Engineer: The target is an ovomucoid-like protein from Simiiformes: MAHFSLWIQASFIIMLALYFSSDTVTSRLLDNRMPPDCKAYGQPPFPCSREYDPLCASDGLPYGNECMFCLDVRKNKPSLTFQHWNEC

The starting antibody Fv, numbered sequentially along each chain, is: VH: QVQLQQSGPRLVRPSQTLSLTCAISGDPADAFAVLWSWIRQSPSRGLEWLGRTYYKDGWRNDYAVSVKSRITVNPDTSRNQFTLQLNSVTPEDTALYYCARTYYTAEPVPFTYWGQGTLVTVSS VL: QSALTQPASVSGSPGQSITISCTGTSSDIGGYNVVTWYQQHPDKAPKVLLYYVSKRASGVSSRFSGSKSGNTASLTISGLQAEDQADYHCSSRAVNNAYVFGGGTKLTVL

In silico complex, binder last:
């Protein structure tokens, strides 16, 4: 009885750890917006809103919003790629 | 060149509200995609991030858990300023208070611009 | 209580190299590559030395370098000079859109 109960408690703790780990990954993946399409912005320079809606790029740095990221890709950093939405 | 000039009282009584202002020159206070932060420093705790404000479909805030029940950070874009309010202060809130700017763009350096600091003493 | 642990003090002689550690958890240093190092002289605001673990701020000497392994970030100062005598702080991004700082390290140049 006590041995069986400890097994269930250990399994529950392990499942909670996996759930929290999965929930963290799922939260990042639940930002299901399509990656930026920087070609849709036309010829640079193009006007951007200054709204803070960040993304993380391949240089490990955040960009303040999609338009600002795309402006830098198109003007200054053609090899820069999108990694994920939200802060790095 | 961005400069941050702080103002506010240096002595606050326990249980009162601490209010500080950060005036910005060289950049608009409503520069979107930029985060404005308050940080304090004391001998016992070192540097402590208190919170930030930013614009996303209206002004938003993130606050440190340790103060979030007592803190408010407000933009005042008409005067190119941001304010800190910290309610119900105790002597443990005695610290040197800084405002600082973070900019999330192709210029990647967080907290590069700091105000001069305001030493606030909380005592009877 | 600072969220990140730094040694309270470090000392070195001119020309030596020293390393300052900054230890956190998987909820901050371990989970993010947003480690920033600051130098602070007496009566002055902190000044950014390094950001995003290892990138030097404009005008910062190449004598300053940074790295991270697991939950620990490190600042290394090579060719130590008298003007390096200051307080050194680390910070990291943390969960829930927060930032956390270390307790600070006093560097004495002997």
């Amino acid at each position: 009885m006590a041995h069986f109960s400890l097994w269930i408690q250990a399994s529950f703790i392990i499942m909670l750890a996996l759930y929290f780990s999965s929930d963290t990954v799922t939260s990042r993946l639940l930002d299901n917006r399509m990656p930026p399409d920087c070609k849709a912005y036309g010829q640079p320079p193009f006007p951007c809103s200054r709204e803070y809606d960040p993304l993380c790029a391949s240089d490990g740095l955040p960009y303040g919003n999609e338009c600002m990221f795309c402006l830098d890709v198109r003007k200054n950093k053609p090899s820069l790629t999108f990694q994920h939405w939200n802060e790095c | 060149q961005v400069q941050l000039q702080q103002s506010g009282p240096r002595l606050v009584r326990p249980s009162q509200t601490l209010s500080l202002t950060c005036a910005i020159s060289g950049d608009p206070a409503d520069a979107f995609a930029v985060l404005w932060s308050w940080i304090r420093q004391s001998p016992s705790r070192g540097l402590e991030w208190l919170g930030r404000t930013y614009y996303k479909d209206g002004w938003r805030n993130d606050y440190a858990v340790s103060v979030k029940s007592r803190i408010t950070v407000n933009p005042d874009t008409s005067r190119n300023q941001f304010t800190l309010q910290l309610n119900s202060v105790t002597p443990e809130d005695t610290a040197l208070y800084y405002c600082a700017r973070t900019y999330y763009t192709a210029e990647p350096v967080p907290f590069t611009y700091w105000g001069q600091g305001t030493l606030v003493t909380v005592s009877s | 209580q600072s969220a990140l642990t730094q040694p309270a003090s470090v000392s070195g002689s001119p020309g030596q190299s020293i390393t300052i550690s900054c230890t956190g958890t998987s909820s901050d240093i371990g989970g993010y590559n947003v480690v920033t190092w600051y130098q602070q002289h007496p009566d002055k605001a902190p000044k950014v030395l390094l950001y995003y673990v290892s990138k030097r701020a404009s005008g910062v000497s190449s004598r300053f370098s940074g790295s991270k392994s697991g939950n620990t970030a490190s600042l290394t100062i090579s060719g130590l000079q008298a003007e390096d005598q200051a307080d050194y702080h680390c910070s990291s991004r943390a969960v829930n859109n927060a930032y956390v700082f270390g307790g600070g390290t006093k560097l004495t140049v002997l």

Analyst: Every structure and outcome here is computed, and none is measured.

Engineer: The first candidate combines heavy F32Y and light R93F. What happens?

Analyst: Heavy F32 rests against target R50, while light R93 forms a salt bridge with target E87 and a hydrogen bond to the C88 backbone. The candidate is expected to be a far weaker binder. It has no reliable pose, so the lost salt bridge is only a possible cause.

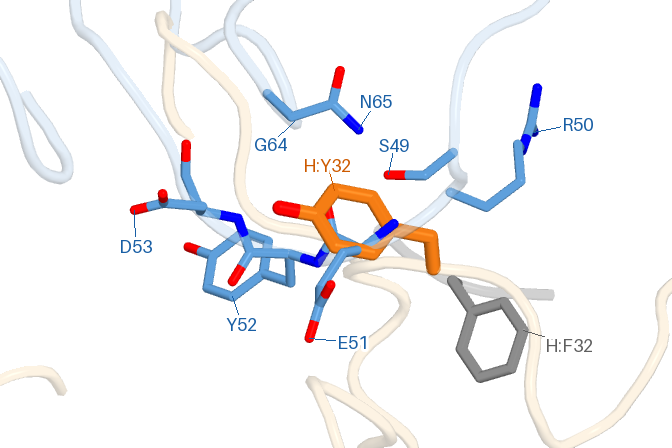
Heavy F32Y is overlaid on the starting pose near target R50 and G64, with the old side chain gray, the new orange and the target blue. Throughout, dashed lines are the polar contacts of just the one model drawn; the description keeps to bonds found in a majority of the models.

Engineer: What about heavy A33L with heavy L35F?

Analyst: Heavy A33 shares a backbone hydrogen bond with target R50 and touches G64; heavy L35 meets target Y52. A weaker binder is expected, so the start remains the template. The pose is uncertain, but the larger side chains may crowd this patch.

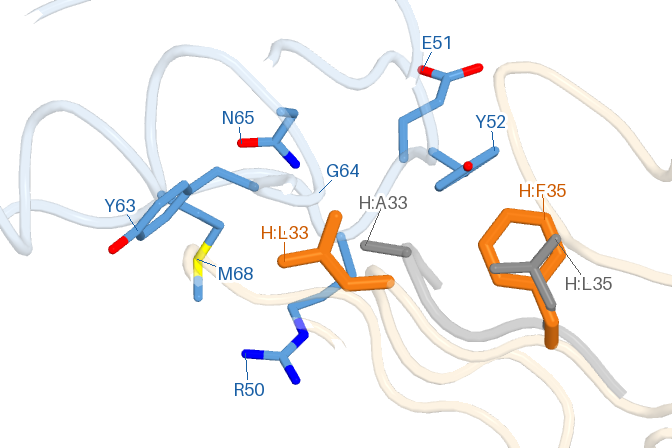
Heavy A33L and L35F are overlaid on the template's pose near target R50, Y52 and G64.

Engineer: And heavy A33V with light V95S?

Analyst: Heavy A33 again starts beside target R50 and G64, while light V95 has no lasting contact. This is expected to be a stronger binder and becomes the template. Heavy V33 nestles against target R50, E51, Y52, G64 and M68, whereas light S95 stays unengaged. Valine plausibly fills spare room, although neither edit is tested alone.

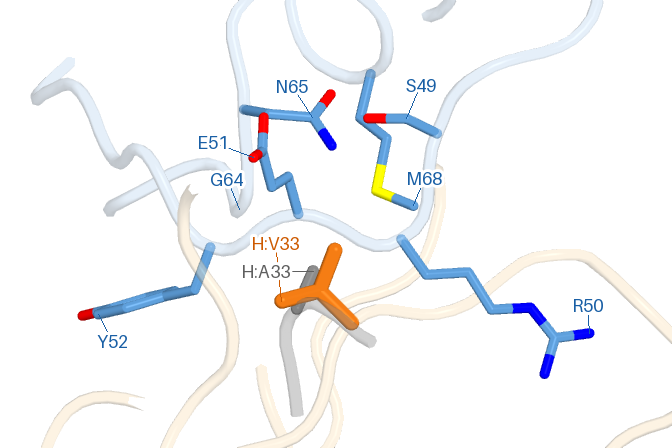
Heavy A33V is shown among target R50, Y52, G64 and M68.

Engineer: How do heavy D57F and V109T fare?

Analyst: The heavy D57 backbone hydrogen-bonds to target E51, and heavy V109 grazes target L61. The prediction is a much weaker binder, with no dependable pose to explain why.

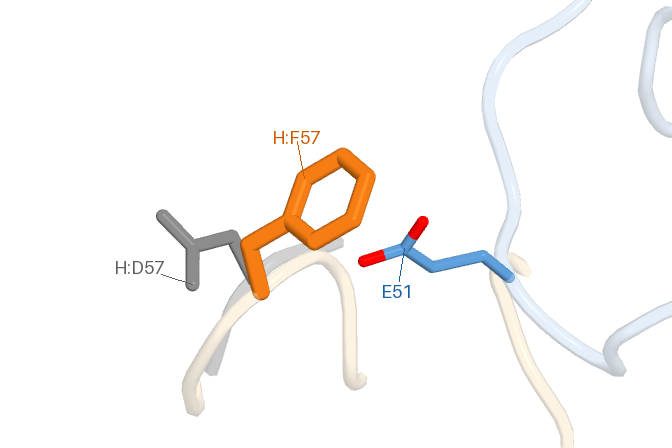
Heavy D57F is overlaid on the template's pose beside target E51.

Engineer: What about heavy Y55V with heavy D57E?

Analyst: Heavy Y55 leans on target E51 and pairs backbones with target Y52; heavy D57 bonds to target E51. Predicted binding is about the same, so the template stays. Both hydrogen bonds survive, probably because they use the binder's backbone.

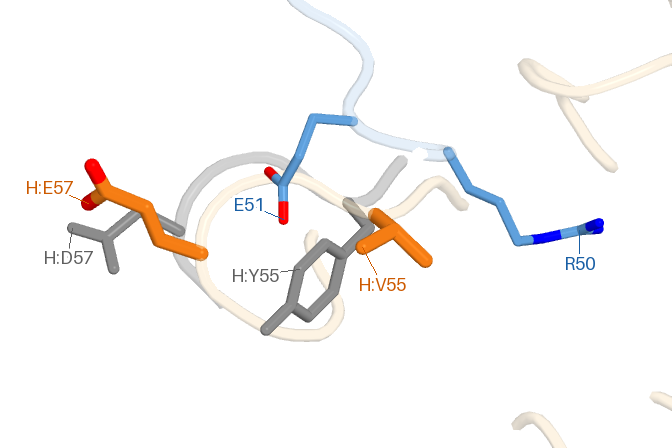
Heavy Y55V and D57E appear with target R50 and E51.

Engineer: And heavy L35G with heavy R52Y?

Analyst: Heavy L35 contacts target Y52, and heavy R52 forms a salt bridge with target E87. A far weaker binder is expected. No trustworthy pose emerges, but removing both hydrophobic packing and a charge pair may be responsible.

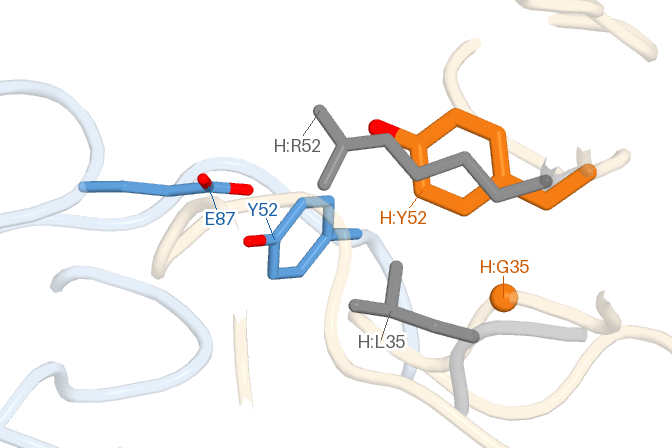
Heavy L35G and R52Y are overlaid on the template's pose near target Y52 and E87.

Engineer: What do heavy A106K and V109L do?

Analyst: Heavy A106 touches target L71, and heavy V109 skims target L61. Expected binding hardly moves, and neither edit is kept. Lysine finds no steady partner and leucine still only skims, suggesting that both positions are peripheral.

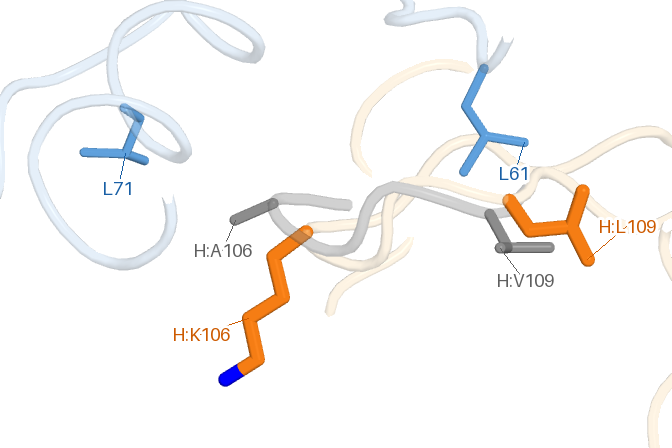
Heavy A106K and V109L appear with target L61 and L71.

Engineer: What about heavy F32Y alone?

Analyst: The phenylalanine lies against target R50. With tyrosine, the candidate is expected to be a stronger binder and becomes the template. Heavy Y32 contacts target G64 and M68 and hydrogen-bonds to the G64 backbone, so the added hydroxyl probably helps seat the ring. This casts suspicion on light R93F in the first candidate, though the template has since changed.

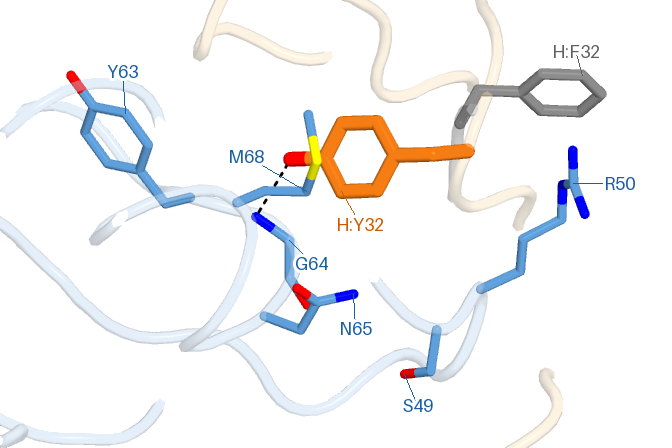
Heavy F32Y is shown with target R50, G64 and M68.

Engineer: And heavy R52G with heavy P108I?

Analyst: Heavy R52 pairs with target E87, while heavy P108 brushes target L61, P62, Y63 and K77. The expectation is a much weaker binder. Without a credible pose, losing the charge and losing proline's loop rigidity are both possible explanations.

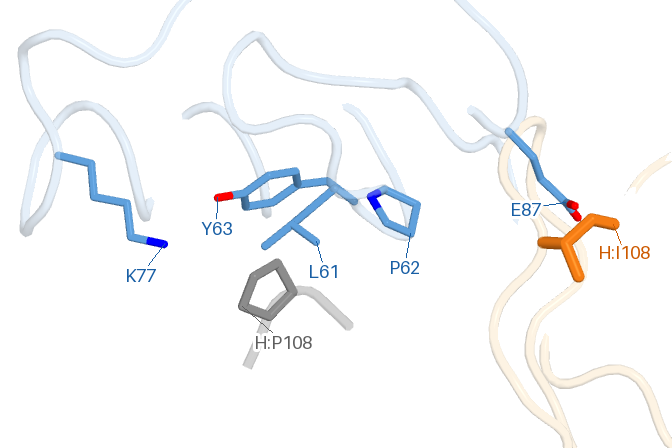
Heavy P108I is overlaid on the template's pose near target L61, P62 and Y63.

Engineer: How about heavy W36D with light R93L?

Analyst: Heavy W36 has no stable target contact, and light R93 now just rests against target E87. The pair is expected to give a stronger binder, and both edits enter the template. Light L93 touches target R28 and E87, and its backbone hydrogen-bonds to R28. Heavy Y104 gains a hydrogen bond to target E87, but heavy R52 loses its salt bridge and heavy Y32 its hold on target G64. These mixed changes leave the cause unclear.

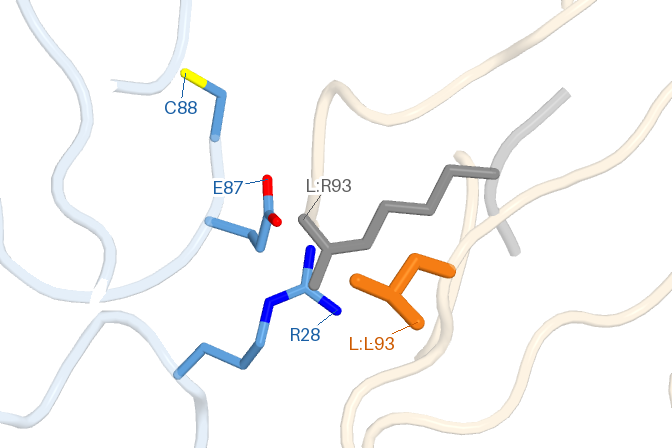
Light R93L appears with target R28, E87 and C88.

Engineer: What follows from light V34A with light L93R?

Analyst: Light V34 grazes target R28, E87 and C88, and light L93 meets target R28 and E87. A comparable binder is expected, so the template stands. Arginine gives up target R28 but hydrogen-bonds to the E87 and C88 backbones. That may be an even trade, and it cautions against crediting leucine alone for the previous gain.

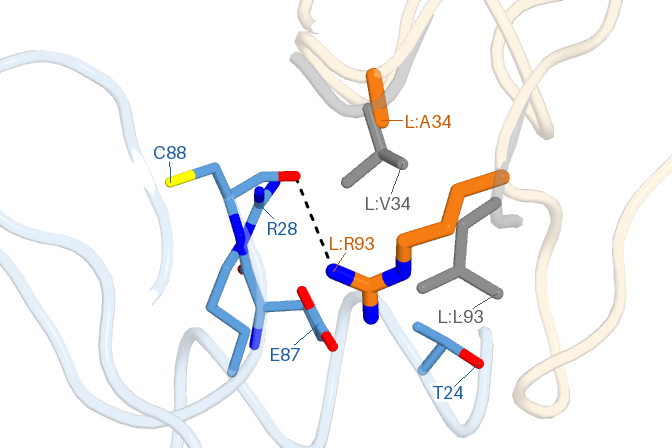
Light V34A and L93R are shown near target R28, E87 and C88.

Engineer: And heavy Y104W with light Y52F?

Analyst: Both tyrosines hydrogen-bond to target E87. Heavy Y104 also lies against target Y52, P62 and G64, and light Y52 against target L61, P62 and C88. This candidate is expected to be a weaker binder. Much of the packing persists, but both hydrogen bonds go, as does the light residue's contact with target C88. Those losses or tryptophan's bulk could account for it.

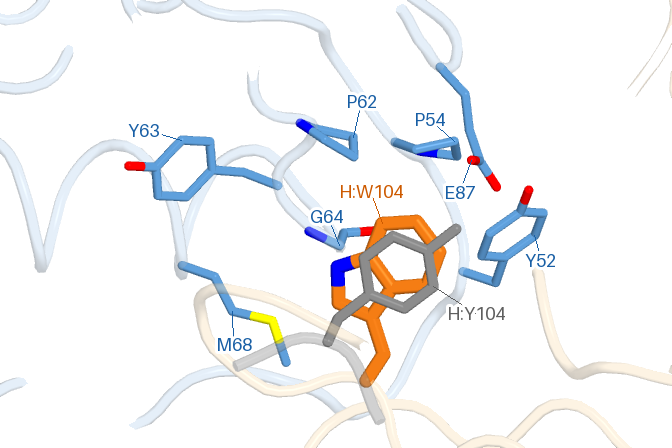
Heavy Y104W appears among target Y52, P62, Y63 and E87.

Engineer: What does heavy Y104M do alone?

Analyst: It replaces the same packed, hydrogen-bonded tyrosine. Predicted binding is essentially unchanged, and the template keeps tyrosine. Methionine still covers target Y52, P62 and G64 without engaging E87, suggesting that hydrophobic packing matters more here than the hydrogen bond.

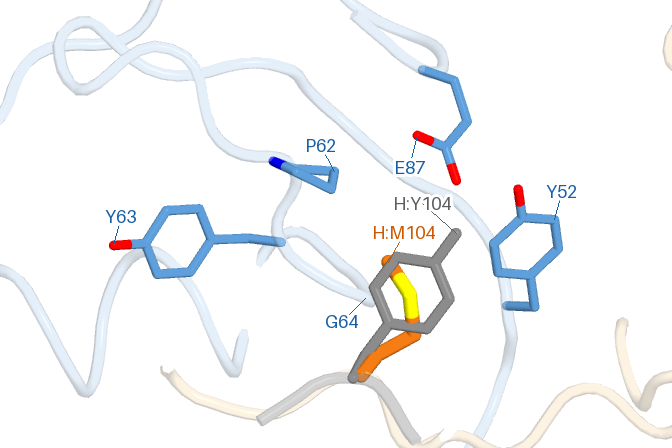
Heavy Y104M is shown with target Y52, P62, G64 and E87.

Engineer: How about heavy D57N with light Y32F?

Analyst: Heavy D57 now only brushes target E51. Light Y32 hydrogen-bonds to target S27 and rests on R28 and L29. A similar binder is expected, so neither edit is kept. Asparagine remains marginal, and phenylalanine retains the packing without the hydrogen bond, which therefore seems dispensable.

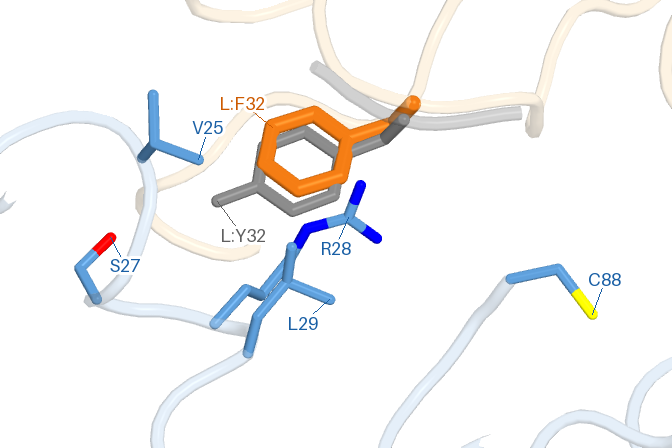
Light Y32F appears beside target S27, R28 and L29.

Engineer: And heavy V33Y?

Analyst: The valine sits against target R50, E51, Y52, G64 and M68. Tyrosine is expected to make a far weaker binder. It adds hydrogen bonds to target N65 and the S49 backbone but leaves target Y52. Elsewhere, heavy P108 loses target L61 and P62, and light Y52 its bond to target E87. The large ring probably pushes the interface out of register.

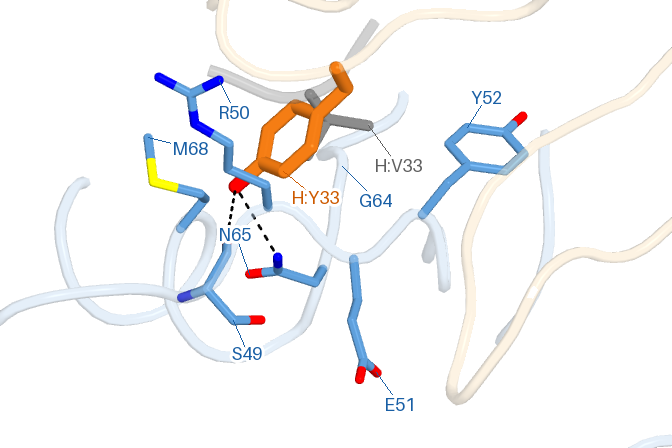
Heavy V33Y is shown among target S49, Y52, N65 and M68.

Engineer: What about heavy Y104F with light K55Y?

Analyst: Heavy Y104 contacts target Y52, P62, G64 and E87. Light K55 touches target G60 and L61 and hydrogen-bonds to the D59 backbone. Expected binding stays level, and the template holds. Phenylalanine gives up only target E87 and the new tyrosine only target G60, so the important contacts apparently survive.

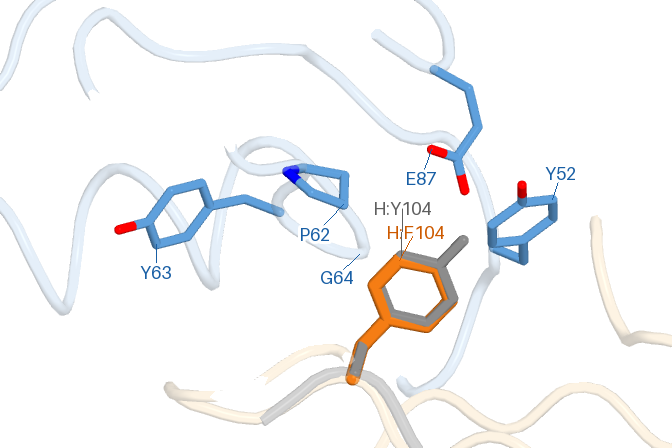
Heavy Y104F appears with target Y52, P62, G64 and E87.

Engineer: And heavy Y104K?

Analyst: Again, the tyrosine spans target Y52, P62, G64 and E87. A much weaker binder is expected, with no reliable pose. Since methionine and phenylalanine are tolerated, the likely cost is burying a charge on a largely nonpolar patch.

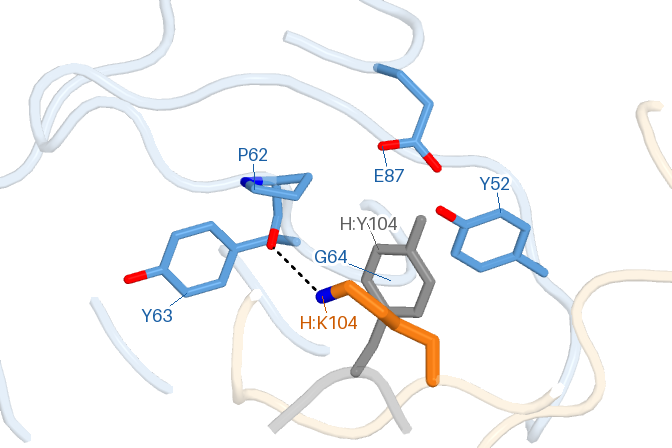
Heavy Y104K is shown near target Y52, P62, G64 and E87.

Engineer: Which design ranks best overall?

Analyst: The template carrying heavy F32Y, A33V and W36D with light R93L and V95S. Its modelled interface is confident, and it is expected to be a far stronger binder than the start: VH: QVQLQQSGPRLVRPSQTLSLTCAISGDPADAYVVLDSWIRQSPSRGLEWLGRTYYKDGWRNDYAVSVKSRITVNPDTSRNQFTLQLNSVTPEDTALYYCARTYYTAEPVPFTYWGQGTLVTVSS VL: QSALTQPASVSGSPGQSITISCTGTSSDIGGYNVVTWYQQHPDKAPKVLLYYVSKRASGVSSRFSGSKSGNTASLTISGLQAEDQADYHCSSLASNNAYVFGGGTKLTVL

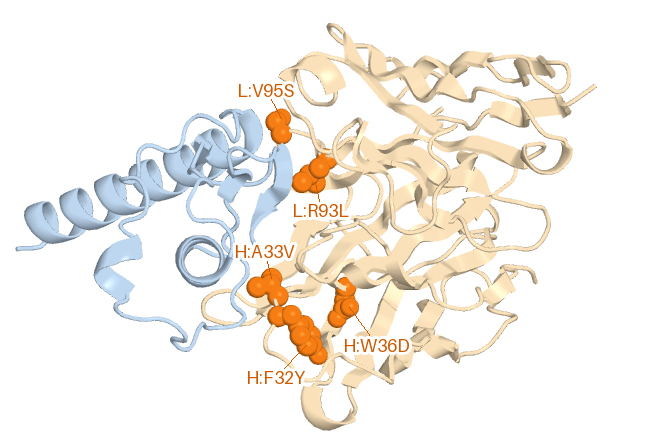
The final complex has the target pale blue, the binder pale orange and the side chains that differ from the start as orange spheres.

Engineer: What does this target want from a binder?

Analyst: The predictions favor close, uncharged packing around target Y52, P62, G64 and M68: compact valine at heavy 33, tyrosine at heavy 32, and tyrosine, phenylalanine or methionine at heavy 104. Around these, heavy L35, Y54 and the Y55 backbone hold target Y52, and heavy K56 pairs with target D53. Light Y52 covers target L61 and P62 and bonds to E87, while light Y32 and L93 meet target R28.

The predictions argue against a large ring at heavy 33 or lysine at heavy 104. Less certainly, because those edits come in pairs, they favor keeping heavy L35, R52 and P108 and light Y52, and avoiding phenylalanine at heavy 57 or light 93.